The target is a YbaB/EbfC DNA-binding family protein from Nocardioides.

Target sequence: MSYTPPTQVTADNLDQVAEDYRRRAENADLAADRVLAIRAVGRSAQGLVEVTVDGSAVVVDIEFSAGAPSSHAALGFALKQAHDRAVAEWNRQVKAIAEETLPDDPQLRDHMASQSDADLLAHIDPANLDDDDESRP

Starting binder: SDEEEDIFRERFEENFDIIYEILKKKFTDFDDKELDELVRIALSSFFELSYLMIFLDRVREFRRRFRRSS

Backbone model:
Amino acid sequence: MSYTPPTQVTADNLDQVAEDYRRRAENADLAADRVLAIRAVGRSAQGLVEVTVDGSAVVVDIEFSAGAPSSHAALGFALKQAHDRAVAEWNRQVKAIAEETLPDDPQLRDHMASQSDADLLAHIDPANLDDDDESRP
Amino acid sequence: SDEEEDIFRERFEENFDIIYEILKKKFTDFDDKELDELVRIALSSFFELSYLMIFLDRVREFRRRFRRSS
């Protein structure tokens, strides 16, 4: 039976509905605050390039070790790999936060965690990056 | 949707500009064309990743909605 609010709302019904909304709003705020506090790091395969993204998955730092690739193509690939791994780590942390903070809001929790790790990693994992033109989307 | 494409473009441009400036400071011997190419390689998977950015924006919208309804 779908909930249809009565014409007259009881004090017990009203208080429970208001408390449920307040709790869900507080948990959504906590989830959002924790996501925005994320700092996620990804490294190229040899560890020579390291990318850090913030809670919006925006790059805030790139570190280059001694011996980092000097050729234009090799540097571009290492940077891509580090960046893609940083975003994959960001996604993993978002899912963990959703699971920890949204137990009473399974629809929002499942929405935040719905992206498959396998699907995301398949697009970013170097083993799945080939030379065909379909890698761009 | 058009709104999702605008969000994608905005996030791409933000990341592009940040990475470009970091590389420009670090690799002073690269010209603008080389820097542009490096950043485009670095962000070549961006559209697969941008679904996560839209998800974050929707969480922020739920947050604003609940606060205003209190």
């Amino acid at each position: 039976m779908s909930y249809t609010p009565p014409t007259q709302v009881t004090a017990d019904n009203l208080d429970q509905v208001a408390e449920d909304y307040r709790r869900r709003a507080e948990n959504a705020d906590l989830a959002a605050d924790r996501v925005l506090a994320i700092r996620a790091v990804g490294r190229s395969a040899q560890g020579l390039v390291e990318v850090t993204v913030d809670g919006s998955a925006v790059v805030v730092d790139i570190e280059f070790s001694a011996g980092a690739p000097s050729s234009h193509a090799a540097l571009g690939f290492a940077l891509k790999q580090a960046h893609d791994r940083a975003v994959a780590e960001w996604n993993r942390q978002v899912k963990a936060i959703a699971e920890e903070t949204l137990p009473d809001d399974p629809q929002l929790r499942d929405h935040m965690a719905s992206q498959s790790d396998a699907d995301l990693l398949a697009h970013i994992d170097p083993a799945n990056l080939d030379d065909d033109d379909e890698s761009r989307p | 949707s058009d709104e999702e494409e605008d969000i994608f473009r905005e996030r791409f441009e933000e990341n592009f500009d940040i990475i470009y400036e970091i590389l420009k400071k670090k690799f002073t011997d690269f010209d603008d064309k080389e820097l542009d190419e490096l950043v485009r390689i670095a962000l070549s998977s961006f559209f697969e990743l941008s679904y996560l950015m839209i998800f974050l924006d929707r969480v922020r919208e739920f947050r604003r909605r609940f606060r205003r309804s209190s």

All structures and effects on binding described here are computed predictions, not measurements.

## Round 1

Q: In the starting design, our first reference, binder I19 packs against target V59 and I62. What does I19D do?

A: It is expected to reduce affinity sharply, and no reliable binding pose emerges. Burying a charge against these hydrophobic residues is probably too costly.

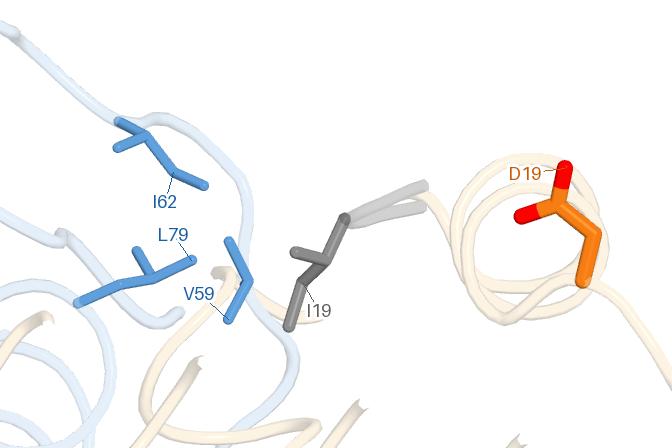
I19D, overlaid on the earlier pose near V59, I62 and L79, with the old side chain gray, the new one orange and target residues blue. The close-ups each come from a single predicted structure, whose polar contacts are dashed; the text follows the consensus of the predictions, so the two can differ.

## Round 2

Q: Binder S44 grazes target K80, while binder L52 rests on target W90, N91 and Q115. How does S44T/L52I fare?

A: The pair underperforms in silico. T44 packs against K80, but I52 retains only W90, and binder E34 loses a backbone hydrogen bond to target H72. Shorter reach at 52 may contribute, though neither mutation is tested alone.

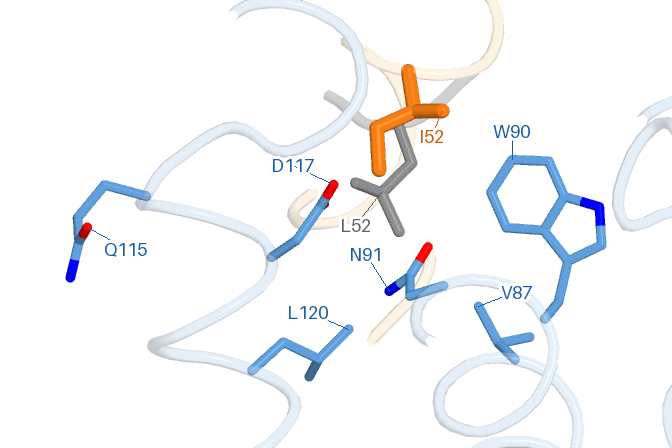
L52I with target W90, N91, Q115 and nearby residues.

## Round 3

Q: Binder L23 contacts target F64 and L79, and binder A42 also meets L79. What follows from L23I/A42I?

A: The variant is far inferior by the score, with no dependable pose. Added bulk at 42 or altered branching at 23 could disrupt the fit around L79.

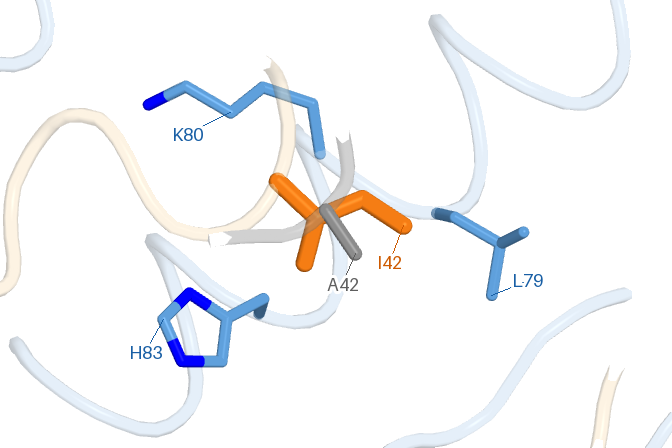
A42I beside target L79, K80 and H83.

## Round 4

Q: What about A42E alone, at the same contact with target L79?

A: Predicted affinity falls steeply, and the binder cannot be placed confidently. As the previous round also hints, this site may have room only for a small side chain.

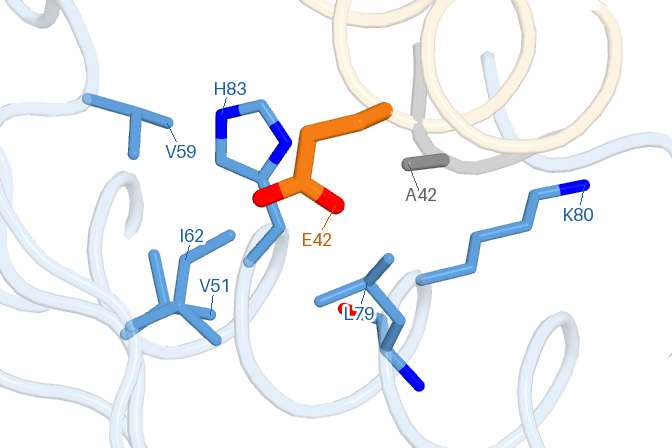
A42E among target residues including I62, L79, K80 and H83.

## Round 5

Q: Binder L52 lies against target W90, N91 and Q115, and binder L56 against target V35 and W90. What is the effect of L52K/L56V?

A: This pair outperforms the reference in silico and replaces it. Both residues keep the same partners, so the contacts explain neither the gain nor which mutation supplies it.

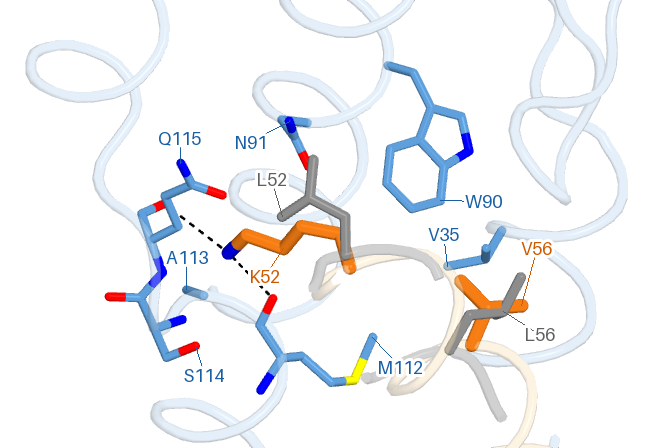
L52K/L56V with target V35, W90, N91, Q115 and their neighbors.

## Round 6

Q: Binder N15 touches target V58 and hydrogen-bonds to the backbone of target V59; binder E48 skims target H123. How does N15G/E48K compare?

A: It underperforms badly in silico. The pose shifts, K48 settles against H123, and G15 hardly reaches V58. Glycine forfeits the hydrogen bond and may loosen the first helix, but E48K could share the blame.

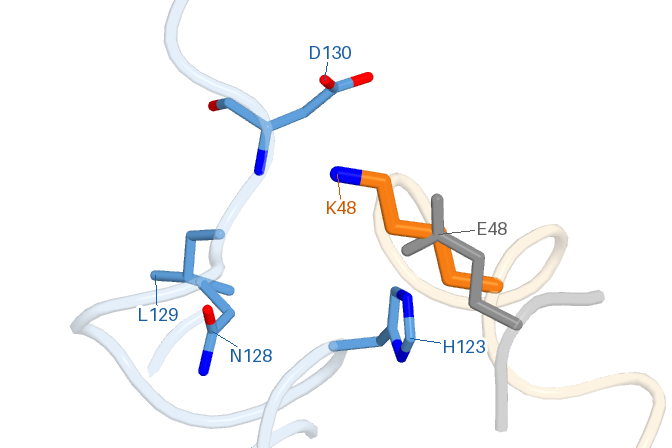
E48K near target H123, N128, L129 and D130.

## Round 7

Q: Binder K26 leans on target F64. Does K26V matter?

A: The score is about level, and the reference stands. Valine still meets F64, suggesting that either side chain offers enough hydrocarbon surface.

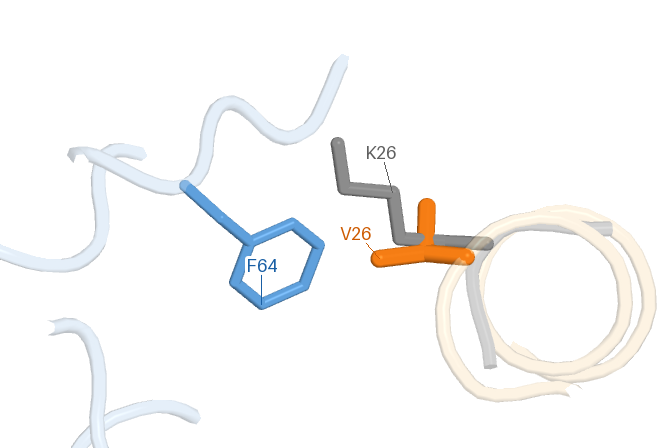
K26V next to target F64.

## Round 8

Q: Binder E14 contacts target V58, and the binder's loop residue F27 packs on target F64 and L75. What happens with E14N/F27Y?

A: A large drop in affinity is predicted, and no trustworthy pose remains. The tyrosine hydroxyl may fit poorly in this nonpolar patch, although its effect cannot be separated from E14N.

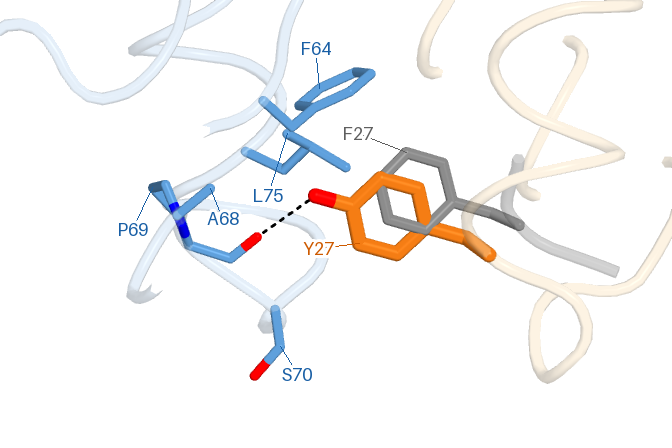
F27Y with target F64, S70, L75 and adjacent residues.

## Round 9

Q: Binder M53 sits against target A57. What does M53V change?

A: Predicted affinity is essentially unchanged, so methionine stays. V53 only brushes target S56, A57 and W90. Binder K52 gains a hydrogen bond to target N91 while binder L49 loses target D84, changes that may offset each other.

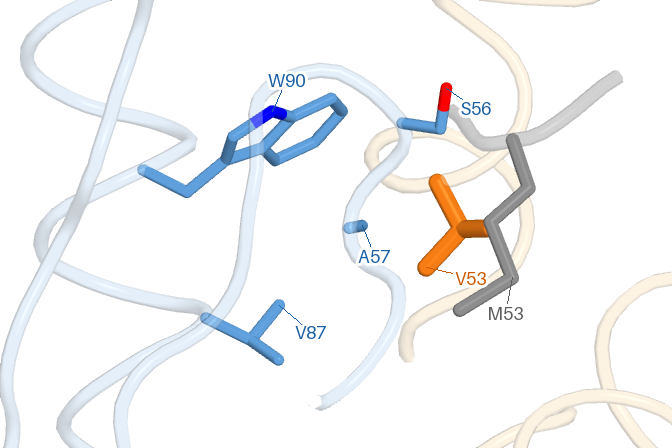
M53V near target S56, A57, V87 and W90.

## Round 10

Q: Binder E14 touches target V58, and binder L43 packs against target H83. How does E14L/L43K do?

A: It is much inferior by the score and yields no convincing pose. Lysine may disturb the nonpolar packing at H83, but E14L could also be responsible.

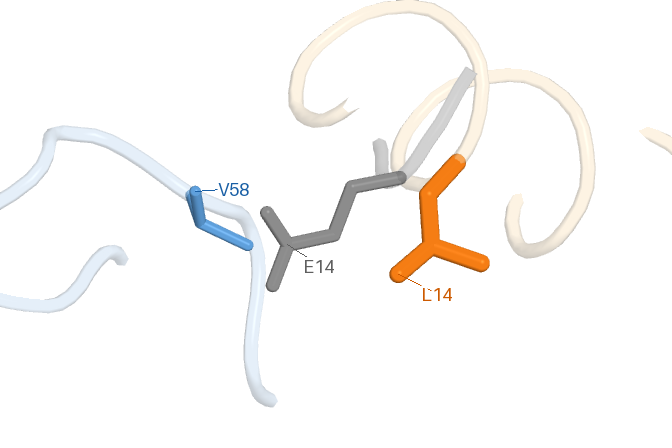
E14L beside target V58.

## Round 11

Q: Binder L23 meets target F64 and L79, while binder L49 spans target D84, V87, L120 and I124. What comes of L23F/L49N?

A: The pair is expected to reduce affinity greatly, and the pose becomes uncertain. Phenylalanine might crowd its site, or asparagine might leave a largely hydrophobic patch poorly filled.

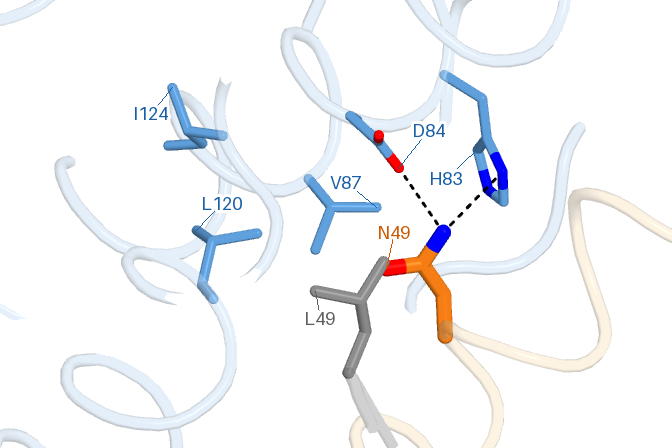
L49N with target H83, D84, V87, L120 and I124.

## Round 12

Q: Binder R60 makes only glancing contact with target L36 and S56. What is the result of R60L?

A: It is expected to enhance affinity and becomes the reference. L60 packs against target A32 and L36, a nonpolar surface that probably suits leucine better than arginine. Binder V56 also reaches target V94, and binder L49 gains a backbone hydrogen bond to target N91.

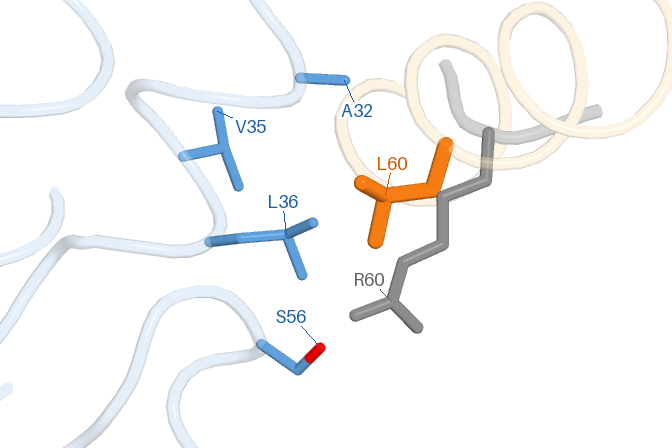
R60L with target A32, V35, L36 and S56.

## Round 13

Q: Binder S45 hydrogen-bonds to target K80. How does S45K compare?

A: It falls far behind in silico. The pose shifts, K45 turns to target H123, and both binder positions 44 and 45 lose their hydrogen bonds to K80. Repulsion between the lysines is a plausible cause.

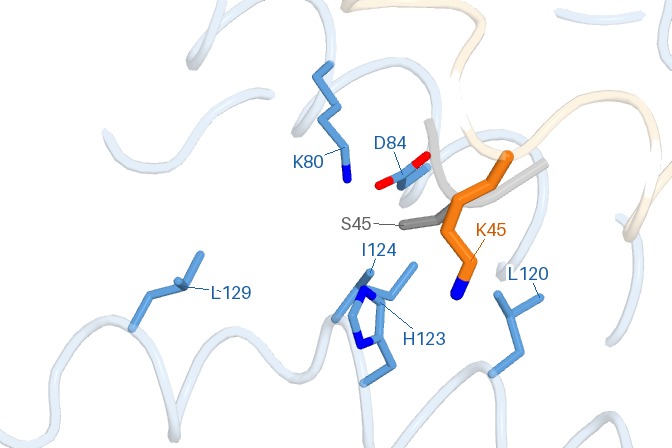
S45K near target K80, D84, H123 and surrounding residues.

## Round 14

Q: Binder I19 still packs on target V59 and I62. What does I19L do?

A: It is inferior by the score. Leucine keeps I62 but loses V59, and binder Y51 loses target L120. Taken with I19D, this suggests that the site needs isoleucine's shape as well as its hydrophobicity.

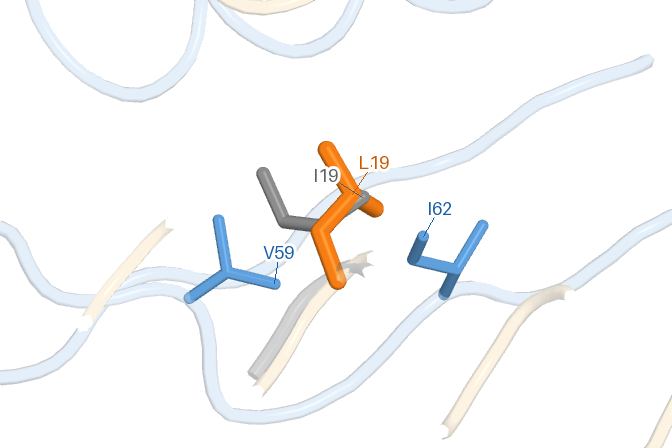
I19L beside target V59 and I62.

## Round 15

Q: Binder K52 contacts target W90, N91 and M112, hydrogen-bonding to the M112 backbone. How does K52W fare?

A: It is superior by the score and is carried forward. W52 keeps W90 and N91 and adds target V94, K95, A98 and A113, while binder F55 also gains V94 and A98. The broad ring probably fills this site more fully, outweighing the lost hydrogen bond and binder V59's lost contacts with target L108 and M112.

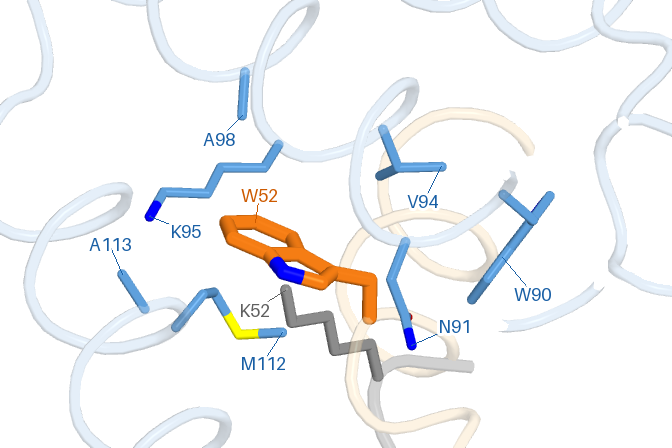
K52W with target W90, N91, V94, K95, A98, M112 and A113.

## Round 16

Q: Binder R11 lightly touches target S56 and V58. What is the effect of R11L?

A: It underperforms in silico. L11 makes no closer contact, and the pose shifts, costing binder N15 its packing on V58 and binder S44 its hydrogen bond to target K80. The local contacts do not explain the shift.

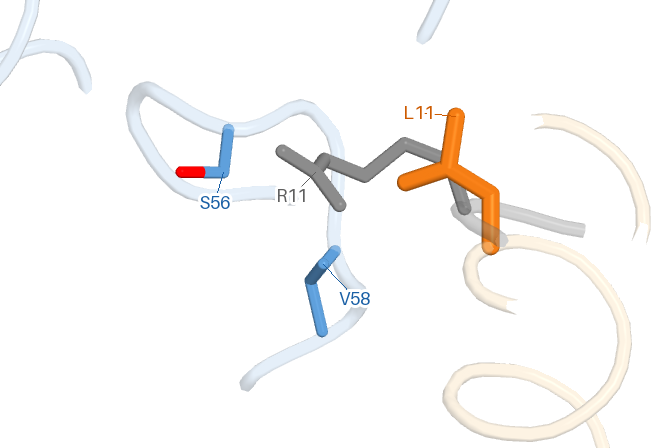
R11L near target S56 and V58.

## The final design

The best design comes from round 15. It carries L52W/L56V/R60L, has a confidently modelled interface and far outperforms the start in silico.

Final binder: SDEEEDIFRERFEENFDIIYEILKKKFTDFDDKELDELVRIALSSFFELSYWMIFVDRVLEFRRRFRRSS

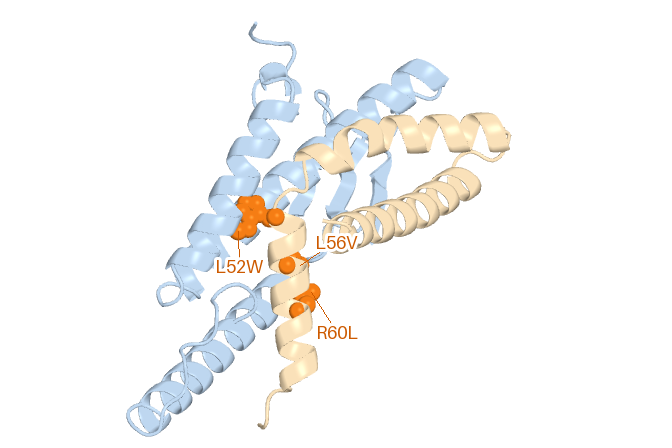
The final complex, with the target pale blue, the binder pale orange and side chains that differ from the start as orange spheres.

## What the target wants

The predictions favor hydrophobic side chains matched to each site. On the binder's third helix, that means tryptophan at 52 against the target's W90–A98 stretch and leucine at 60 against target A32, V35 and L36. Valine at 56 fits between them, though its own benefit is unproven. On the first two helices, isoleucine is preferred at 19, against target V59 and I62, and alanine at 42, against target L79. Serine at 45 supplies a small hydrogen-bonding partner for target K80.

Binder E14, N15, L23, F27, L43 and L49 look worth keeping, but they were changed only in pairs. Positions 26 and 53 tolerate valine without predicted gain.

The predictions disfavor acidic residues at 19 and 42 and lysine at 45. They also argue against adding hydrophobicity indiscriminately: leucine helps at 60, where it finds a surface to pack on, but hurts at 11, where it does not.